# Designing an antibody Fv against a Streptomyces beta-galactosidase C-terminal domain-containing protein

Target sequence: MDRIRDEAGVRPVLARPPDGIEAVRRSGTEADHLFLIDHSGAGAEIPAHGVELLTGQSVHGSVSVPAGGVAVVREAR

Starting Fv, numbered sequentially along each chain: VH: QVQLLESGGKLVKPGGSLRLSCAASGFTFSKKMMIWIRQAPGKGLEWISYISDDGDNTIYADSLMGRFTISRDNAKNSLYLQMNSLRTEDTAVYYCARRGFERPPGDTAGKLTVHWGQGTLVTVSS VL: DIVMTQSPLSLPVTPGEPASISCRSSQSDLPDILFLLLEWYLQKPGQSPQLLIYLMSSLASGVPDRFSGSGSGTDFTLKISRVEAEDAGVYYCMQLLDLRMTFGGGTKVEIK

Predicted starting complex, target first:
Amino acid sequence: MDRIRDEAGVRPVLARPPDGIEAVRRSGTEADHLFLIDHSGAGAEIPAHGVELLTGQSVHGSVSVPAGGVAVVREAR
Amino acid sequence: QVQLLESGGKLVKPGGSLRLSCAASGFTFSKKMMIWIRQAPGKGLEWISYISDDGDNTIYADSLMGRFTISRDNAKNSLYLQMNSLRTEDTAVYYCARRGFERPPGDTAGKLTVHWGQGTLVTVSS
Amino acid sequence: DIVMTQSPLSLPVTPGEPASISCRSSQSDLPDILFLLLEWYLQKPGQSPQLLIYLMSSLASGVPDRFSGSGSGTDFTLKISRVEAEDAGVYYCMQLLDLRMTFGGGTKVEIK
């Protein structure tokens, strides 16, 4: 199933983190929170919308995960 | 190389107003959120306010009861705190601060850094 | 409405000995991951505060590994394995909740 969707270009863009990125989402009554860890050492741009809580970065479509670091996003609904 | 310099602290009477400034250099100011934090003499740290990088979002500590306004001028690399209806309990050193990720030379990972200014003293007294 | 309670308020320590500082949050109804947004700051005499630990246990740049942070639920601990003279100052915990910063009341570490 996932292979067929990938080949047809239907794969959800936000459903699968890049290799080397650990992603944990917690759903809450008021907000969802996305915790992102870069194990690759290269950093990443990850699809997201909301605010990054460690730095206060406004997140409009993507969040920067620092190389070897962490980002925590309060997601906009 | 990040530098933050607060100014404008002085003696004011209760009920008065005062505007503090924070001059920023050594980073792209318009891409960073900014914070005000204060410390009464001999007391602990108290967060005051946050402003987003573009200035469109602000948050205040509830204890301020709407008396303070945070603002920024990104063209001048400057952060401001307008303080109105000052009370003696507002007497404190006021710090501006910047939070961000950096990868210092020799480190393998990006790390959170928090840069603080040296502070400016506001004294509210008759 | 969050209150961060630190203990002890004052901690005299002999150089070379361990030290431990506790911090407790009054906010208990958060998703578990949000309790990781805990930081420790040191304010040395006459200086601005400096970040020591973020994300409960991550060391900030330039902070020696004799410092460590841990926590479970609303209870958090900063440990110094072997205190040095330069460690004197006031230590603050801080819980970050949706960009709001709530500091503890501070723990003064004094070198005997």

Every structure and outcome here is a model's prediction, not a laboratory measurement.

## 1. How does phenylalanine fare in place of light-chain Leu55?

This CDR-L2 leucine rests against the target's Phe35, Leu54 and Val70. The replacement is predicted to be highly damaging, so the starting design stays. No reliable binding mode emerges, which leaves the cause unclear.

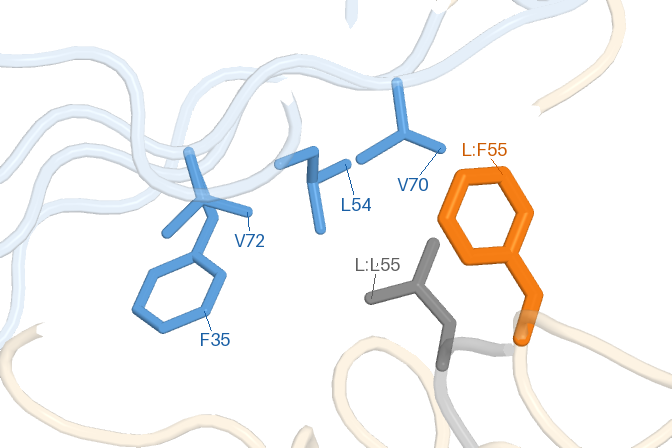
Light-chain Leu55 (gray) and its phenylalanine replacement (orange), with target Phe35, Leu54, Val70 and Val72 (blue). These views use one predicted model apiece and draw its polar contacts as dashes; only those that persist from model to model count as bonds in the text.

## 2. What about arginine in place of light-chain Asp98?

This CDR-L3 aspartate forms a salt bridge with the target's Arg74. Predicted affinity decreases sharply. The candidate cannot be placed with confidence, plausibly because two positive charges now face each other.

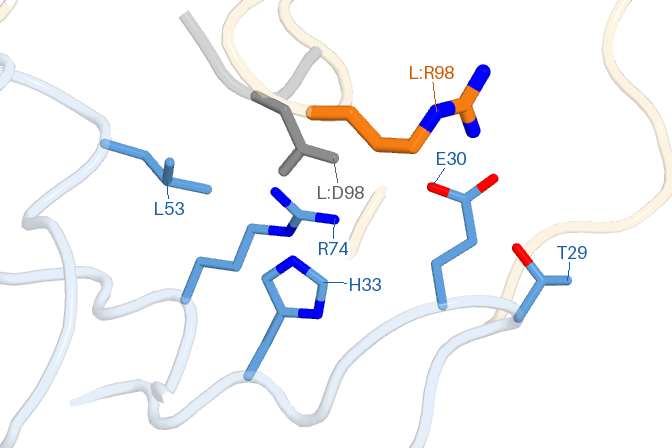
Arginine replacing light-chain Asp98, with target His33 and Arg74.

## 3. What happens when CDR-H3 and the light chain change together?

Serine and isoleucine replace heavy-chain Ala109 and Gly110, which meet target Gly68 and Ala67. Leucine replaces light-chain Ile33, beside target Val24, Arg26 and Phe35, and lysine replaces light-chain Leu99, beside target Val51 and Leu53.

The set is expected to hurt badly, and its placement is uncertain. A charge against nonpolar residues makes the lysine one suspect.

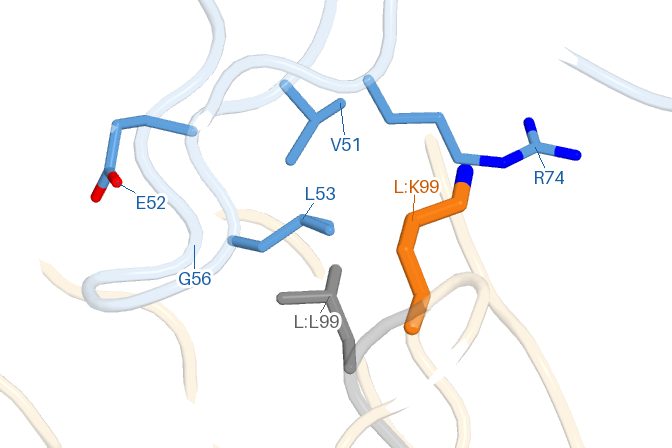
Lysine replacing light-chain Leu99, with target Val51 and Leu53.

## 4. How does serine at light-chain 98 do alongside milder replacements?

Serine replaces light-chain Asp98, the partner of target Arg74, and methionine replaces light-chain Leu36, against target Phe35. Threonine replaces heavy-chain Asp53, which grazes target Ser58, and isoleucine replaces heavy-chain Leu112, which grazes target Leu54 and Thr55.

This is predicted to be strongly deleterious, with no dependable pose. Losing the salt bridge may contribute.

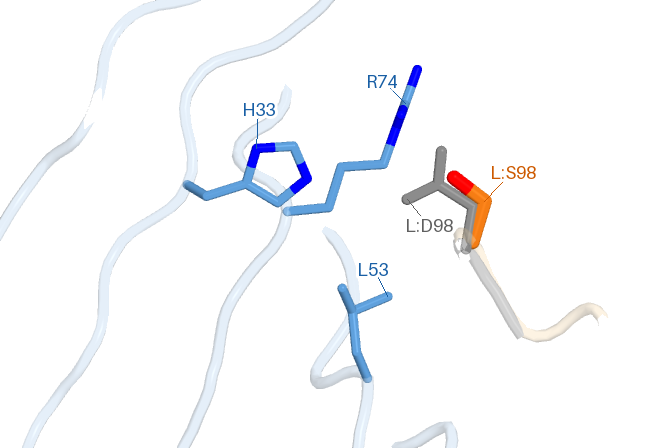
Serine replacing light-chain Asp98, overlaid on the earlier pose, with target Arg74.

## 5. What comes of altering residues that bond to the target's backbone?

Phenylalanine and lysine replace heavy-chain Arg99 and Gly110, which hydrogen-bond to target Leu54 and Ala67. Leucine replaces light-chain Ile33, by target Val24, Arg26 and Phe35, and isoleucine replaces light-chain Leu37, by target Val72.

Predicted affinity decreases steeply. The Fv shifts and both hydrogen bonds vanish, while light-chain Leu34 and Leu36 lose their grip on target His33 and Phe35. New bonds from heavy-chain Asp54 apparently cannot compensate.

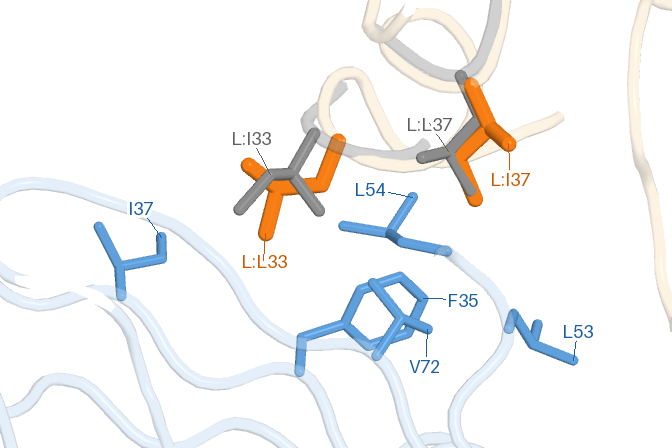
Leucine and isoleucine replacing light-chain Ile33 and Leu37, with target Phe35, Leu54 and Val72.

## 6. How does glycine at light-chain 98 combine with heavy-chain replacements?

Glycine replaces light-chain Asp98, opposite target Arg74. Alanine and asparagine replace heavy-chain Ser52 and Asp53, both brushing target Ser58, and glutamate replaces heavy-chain Ala109, by target Gly68.

The combination is expected to hurt severely and yields no trustworthy complex. The missing acid is again a possible cause.

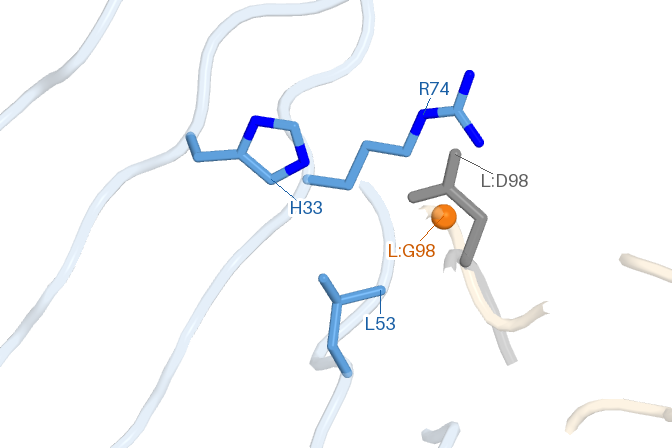
Glycine replacing light-chain Asp98, with target His33 and Arg74.

## 7. What does leucine do in place of heavy-chain Phe101?

This CDR-H3 ring lies against target Leu54, Thr55 and Pro66. The replacement is predicted to be neutral, and the starting design remains the best so far. Leucine loses Leu54 but keeps Thr55 and Pro66, suggesting that nonpolar bulk can stand in for the ring.

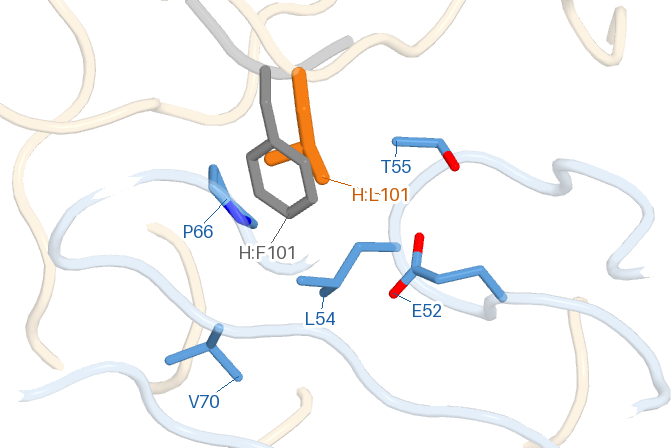
Leucine replacing heavy-chain Phe101, with target Leu54, Thr55 and Pro66.

## 8. What about proline in place of light-chain Ile33?

This CDR-L1 isoleucine covers target Val24, Arg26 and Phe35. Predicted affinity increases, making this the best design so far. Proline keeps Arg26 and Phe35 but gives up Val24, so the contacts do not explain the gain. Its ring may steady the loop.

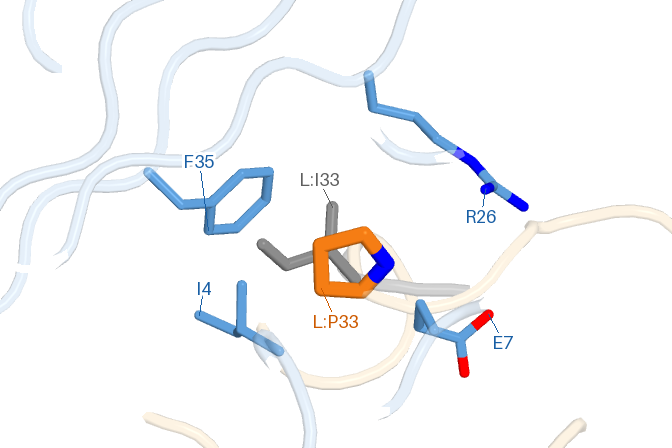
Proline replacing light-chain Ile33, with target Arg26 and Phe35.

## 9. What follows from reworking CDR-L1 and heavy-chain Arg99?

Glutamine, tyrosine and asparagine replace light-chain Pro31, Asp32 and Pro33. The first has no stable partner, the second skims target Arg26, and the third meets target Arg26 and Phe35. Valine replaces heavy-chain Arg99, which bonds to target Leu54.

The candidate is predicted to be deleterious. It binds in another orientation, where the glutamine hydrogen-bonds to Arg26 but the other new residues find no lasting partner. The displaced residues may have helped set the pose.

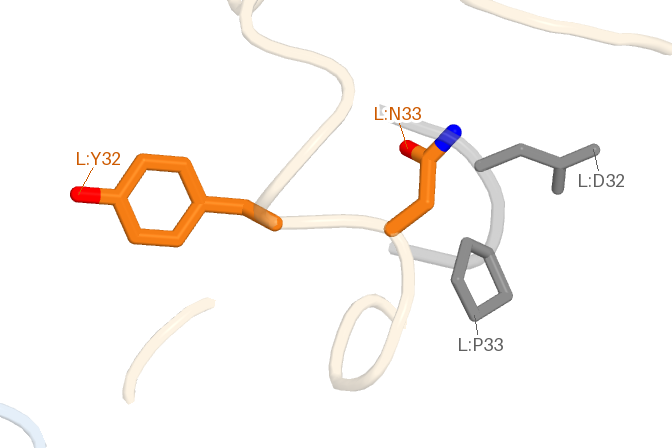
Asparagine and tyrosine replacing light-chain Pro33 and Asp32, with no target residue near enough to draw.

## 10. How does phenylalanine in place of light-chain Leu55 fare now?

With light-chain Pro33 present, this leucine touches target Leu54 and Val70. The replacement is predicted to be tolerated, without a gain, and is not kept. The ring reaches target Met1, Phe35, Val70 and Val72. The contrast with the first candidate suggests that its fit depends on CDR-L1.

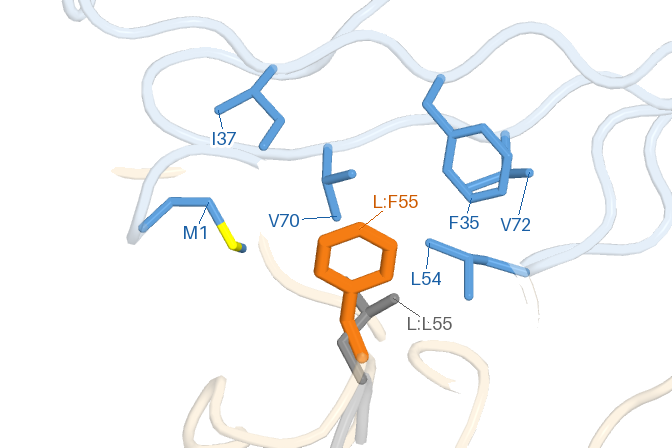
Phenylalanine replacing light-chain Leu55, with target Met1, Phe35, Val70 and Val72.

## 11. And histidine in place of light-chain Asp98?

The aspartate now hydrogen-bonds to target His33 as well as pairing with Arg74. Histidine is predicted to be very damaging. It hydrogen-bonds to Arg74, but the salt bridge and the His33 bond disappear, which implies that the negative charge matters.

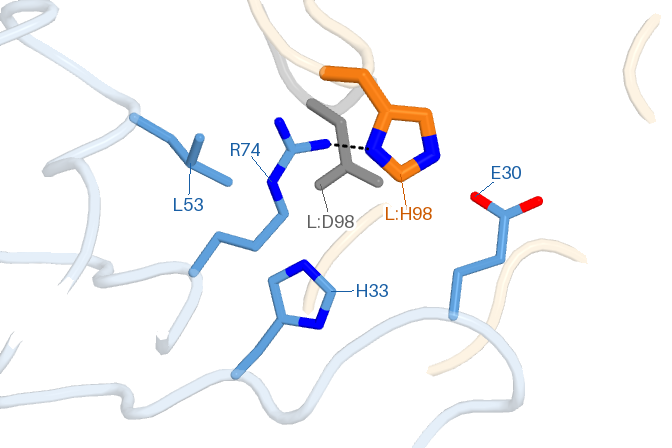
Histidine replacing light-chain Asp98, with target His33 and Arg74.

## 12. What does alanine do in place of heavy-chain Met33?

This CDR-H1 methionine sits against target Gly56. The replacement is predicted to be beneficial and joins the best design so far. Alanine keeps that contact, and heavy-chain Phe101 now reaches target Ala71. A smaller side chain may let the heavy chain settle closer.

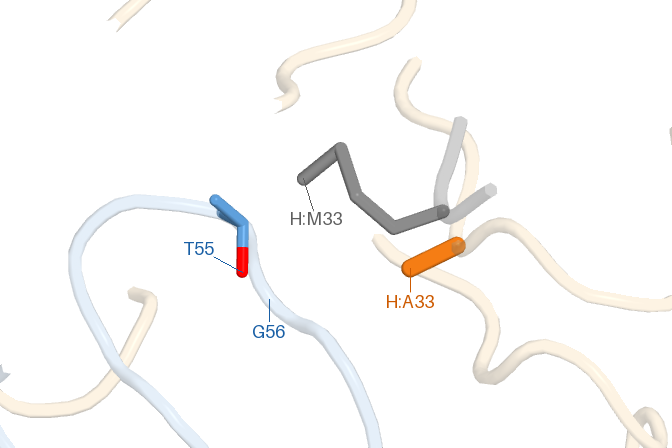
Alanine replacing heavy-chain Met33, with target Thr55 and Gly56.

## 13. What if isoleucine returns in place of light-chain Pro33?

The proline now leans on target Phe35. Predicted affinity is essentially unchanged, and proline stays. Isoleucine recovers target Val24 and Arg26, and proline's earlier advantage does not reappear in this background.

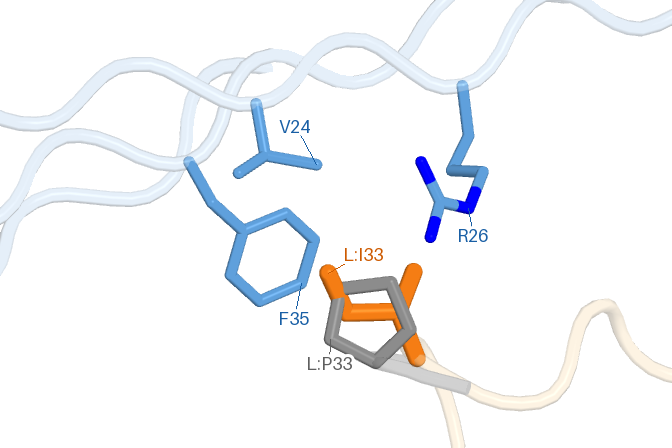
Isoleucine replacing light-chain Pro33, with target Val24, Arg26 and Phe35.

## 14. How about phenylalanine in place of light-chain Pro31?

This proline has no consistent target contact. The replacement is predicted to be neutral and is set aside. Phenylalanine finds no partner either, which probably explains the indifference.

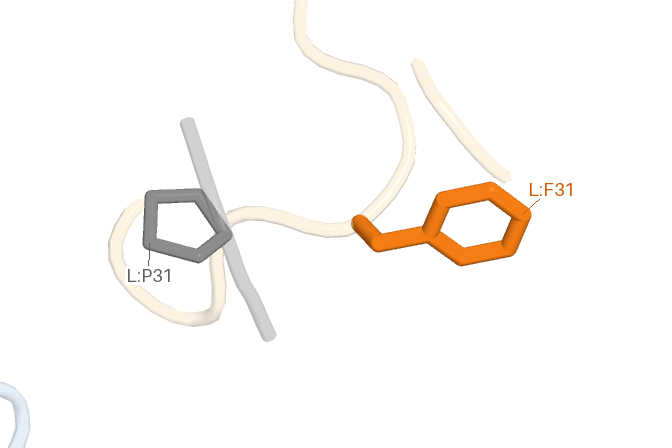
Phenylalanine replacing light-chain Pro31, with no target residue near enough to draw.

## 15. What does isoleucine do in place of heavy-chain Ala109?

The alanine only brushes target Ala67. Isoleucine is expected neither to help nor to hurt, so alanine remains. The larger side chain meets target Gly68, which likely offers little surface to bury.

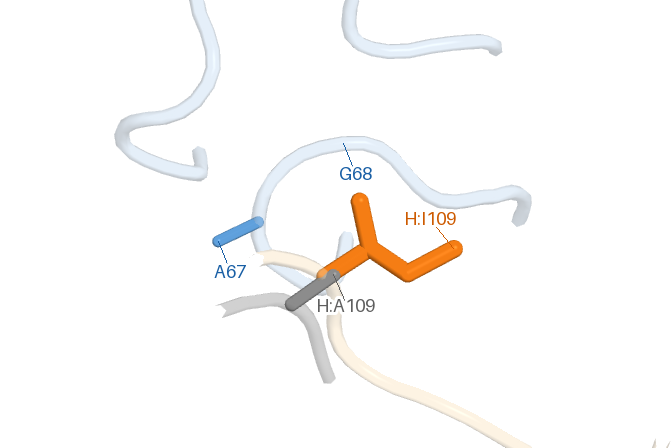
Isoleucine replacing heavy-chain Ala109, with target Ala67 and Gly68.

## 16. How do several aromatic replacements fare together?

Tryptophan replaces heavy-chain Phe101, which touches target Glu52, Leu54, Thr55, Pro66 and Ala71. Tyrosine replaces heavy-chain Gly110, backbone-bonded to target Ala67. Phenylalanines replace the unengaged light-chain Pro31 and light-chain Leu55, beside target Leu54 and Val70.

The set is predicted to be advantageous and becomes the best design so far. The tryptophan covers target Pro66, Gly69 and Val70, while the tyrosine keeps the backbone bond and lies against Pro66 and Ala67. Light-chain Phe55 spans target Met1, Phe35, Ile37 and Val70, and light-chain Phe31 just skims target Glu7 and Ala8. Light-chain Asp32 gains a salt bridge to target Arg26. Broader nonpolar coverage is a likely reason, though no single replacement can be credited.

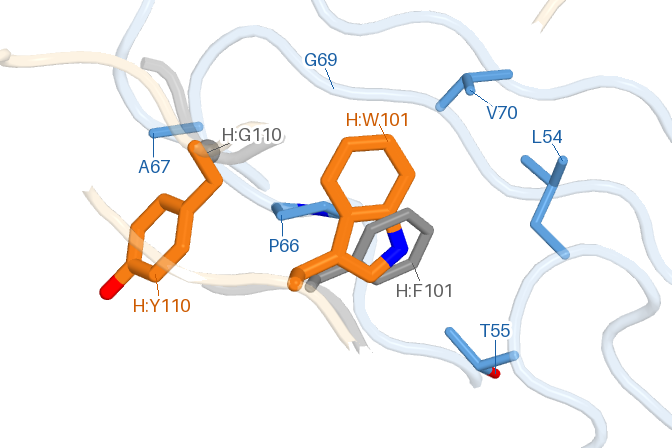
Tryptophan and tyrosine replacing heavy-chain Phe101 and Gly110, with target Pro66, Ala67, Gly69 and Val70.

## 17. What happens with methionine at light-chain 33 and a revised heavy chain?

Methionine replaces light-chain Pro33, against target Val10, Arg26 and Phe35. Histidine, tyrosine and valine replace heavy-chain Lys31, Gly100 and Leu112, which respectively bond to target Gln57, graze Thr55 and touch Leu54.

Predicted affinity decreases greatly. The new heavy-chain residues keep those contacts, and methionine trades Val10 for Val24. Light-chain Phe55 loses target Met1 and Ile37, and light-chain Leu37 loses target Leu54. Looser packing may contribute, but hardly explains so large a drop.

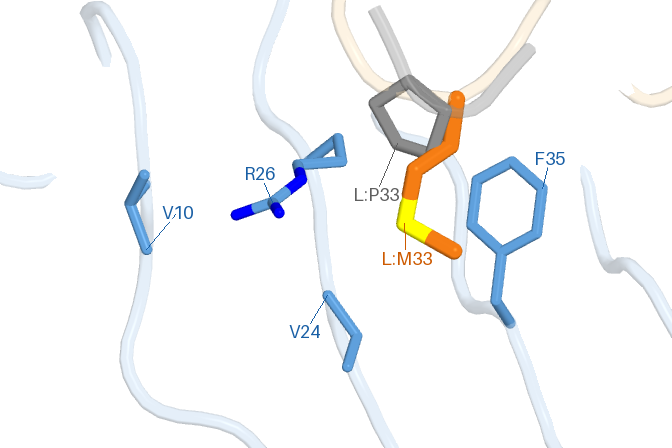
Methionine replacing light-chain Pro33, with target Val10, Val24, Arg26 and Phe35.

## 18. What comes of exchanging several charged residues?

Phenylalanine replaces heavy-chain Asp53, near target Gln57 and Ser58, and leucine replaces heavy-chain Arg99, bonded to target Leu54. Tryptophan replaces light-chain Phe31, near target Glu7 and Ala8, and glutamine replaces light-chain Asp98, the partner of target His33 and Arg74.

The candidate is expected to hurt greatly. The Fv docks differently, with the new phenylalanine against target Asp19, Gly20, His39 and Ser40. Losing the Leu54 and Arg74 anchors together may be responsible.

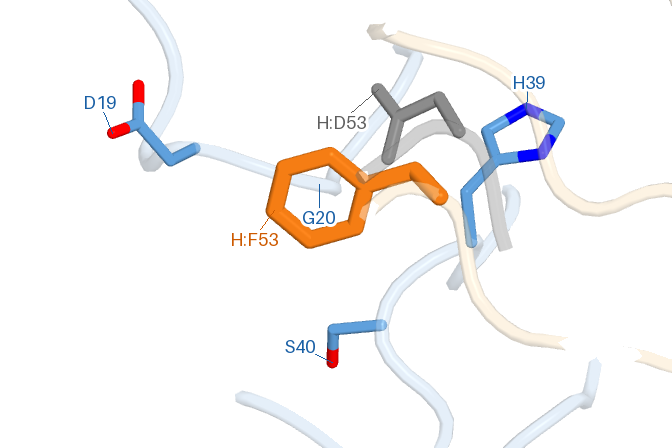
Phenylalanine replacing heavy-chain Asp53, with target Asp19, Gly20, His39 and Ser40.

## What does this target want from a binder?

Candidate 16 is the best overall, with a confidently modelled interface and far higher predicted affinity than the start. It carries the new heavy-chain Ala33, Trp101 and Tyr110 and light-chain Phe31, Pro33 and Phe55.

Final sequence: VH: QVQLLESGGKLVKPGGSLRLSCAASGFTFSKKAMIWIRQAPGKGLEWISYISDDGDNTIYADSLMGRFTISRDNAKNSLYLQMNSLRTEDTAVYYCARRGWERPPGDTAYKLTVHWGQGTLVTVSS VL: DIVMTQSPLSLPVTPGEPASISCRSSQSDLFDPLFLLLEWYLQKPGQSPQLLIYFMSSLASGVPDRFSGSGSGTDFTLKISRVEAEDAGVYYCMQLLDLRMTFGGGTKVEIK

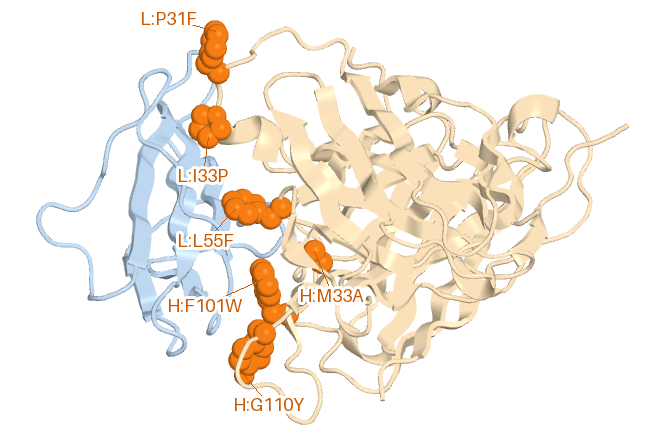
The final complex, with the target pale blue, the binder pale orange and side chains that differ from the start as orange spheres.

The predictions favor an acid at light-chain 98, facing target Arg74 and His33. They also favor keeping heavy-chain Arg99, bonded to the backbone of target Leu54, although it was only ever replaced alongside other residues.

Nonpolar light-chain residues carry much of the modelled interface: proline or isoleucine at 33 and leucine at 34 against target Phe35, Leu37 against target Leu54 and Val72, and Leu96 and Leu99 against target Leu53. Light-chain 55 takes leucine or, in a suitable background, phenylalanine.

On the heavy chain, the predictions favor a small residue at 33 beside target Gly56 and, as part of a set, aromatics at 101 and 110 around target Pro66. They argue against removing the polar anchors, and show no benefit from bulk alone at light-chain 31 or heavy-chain 109.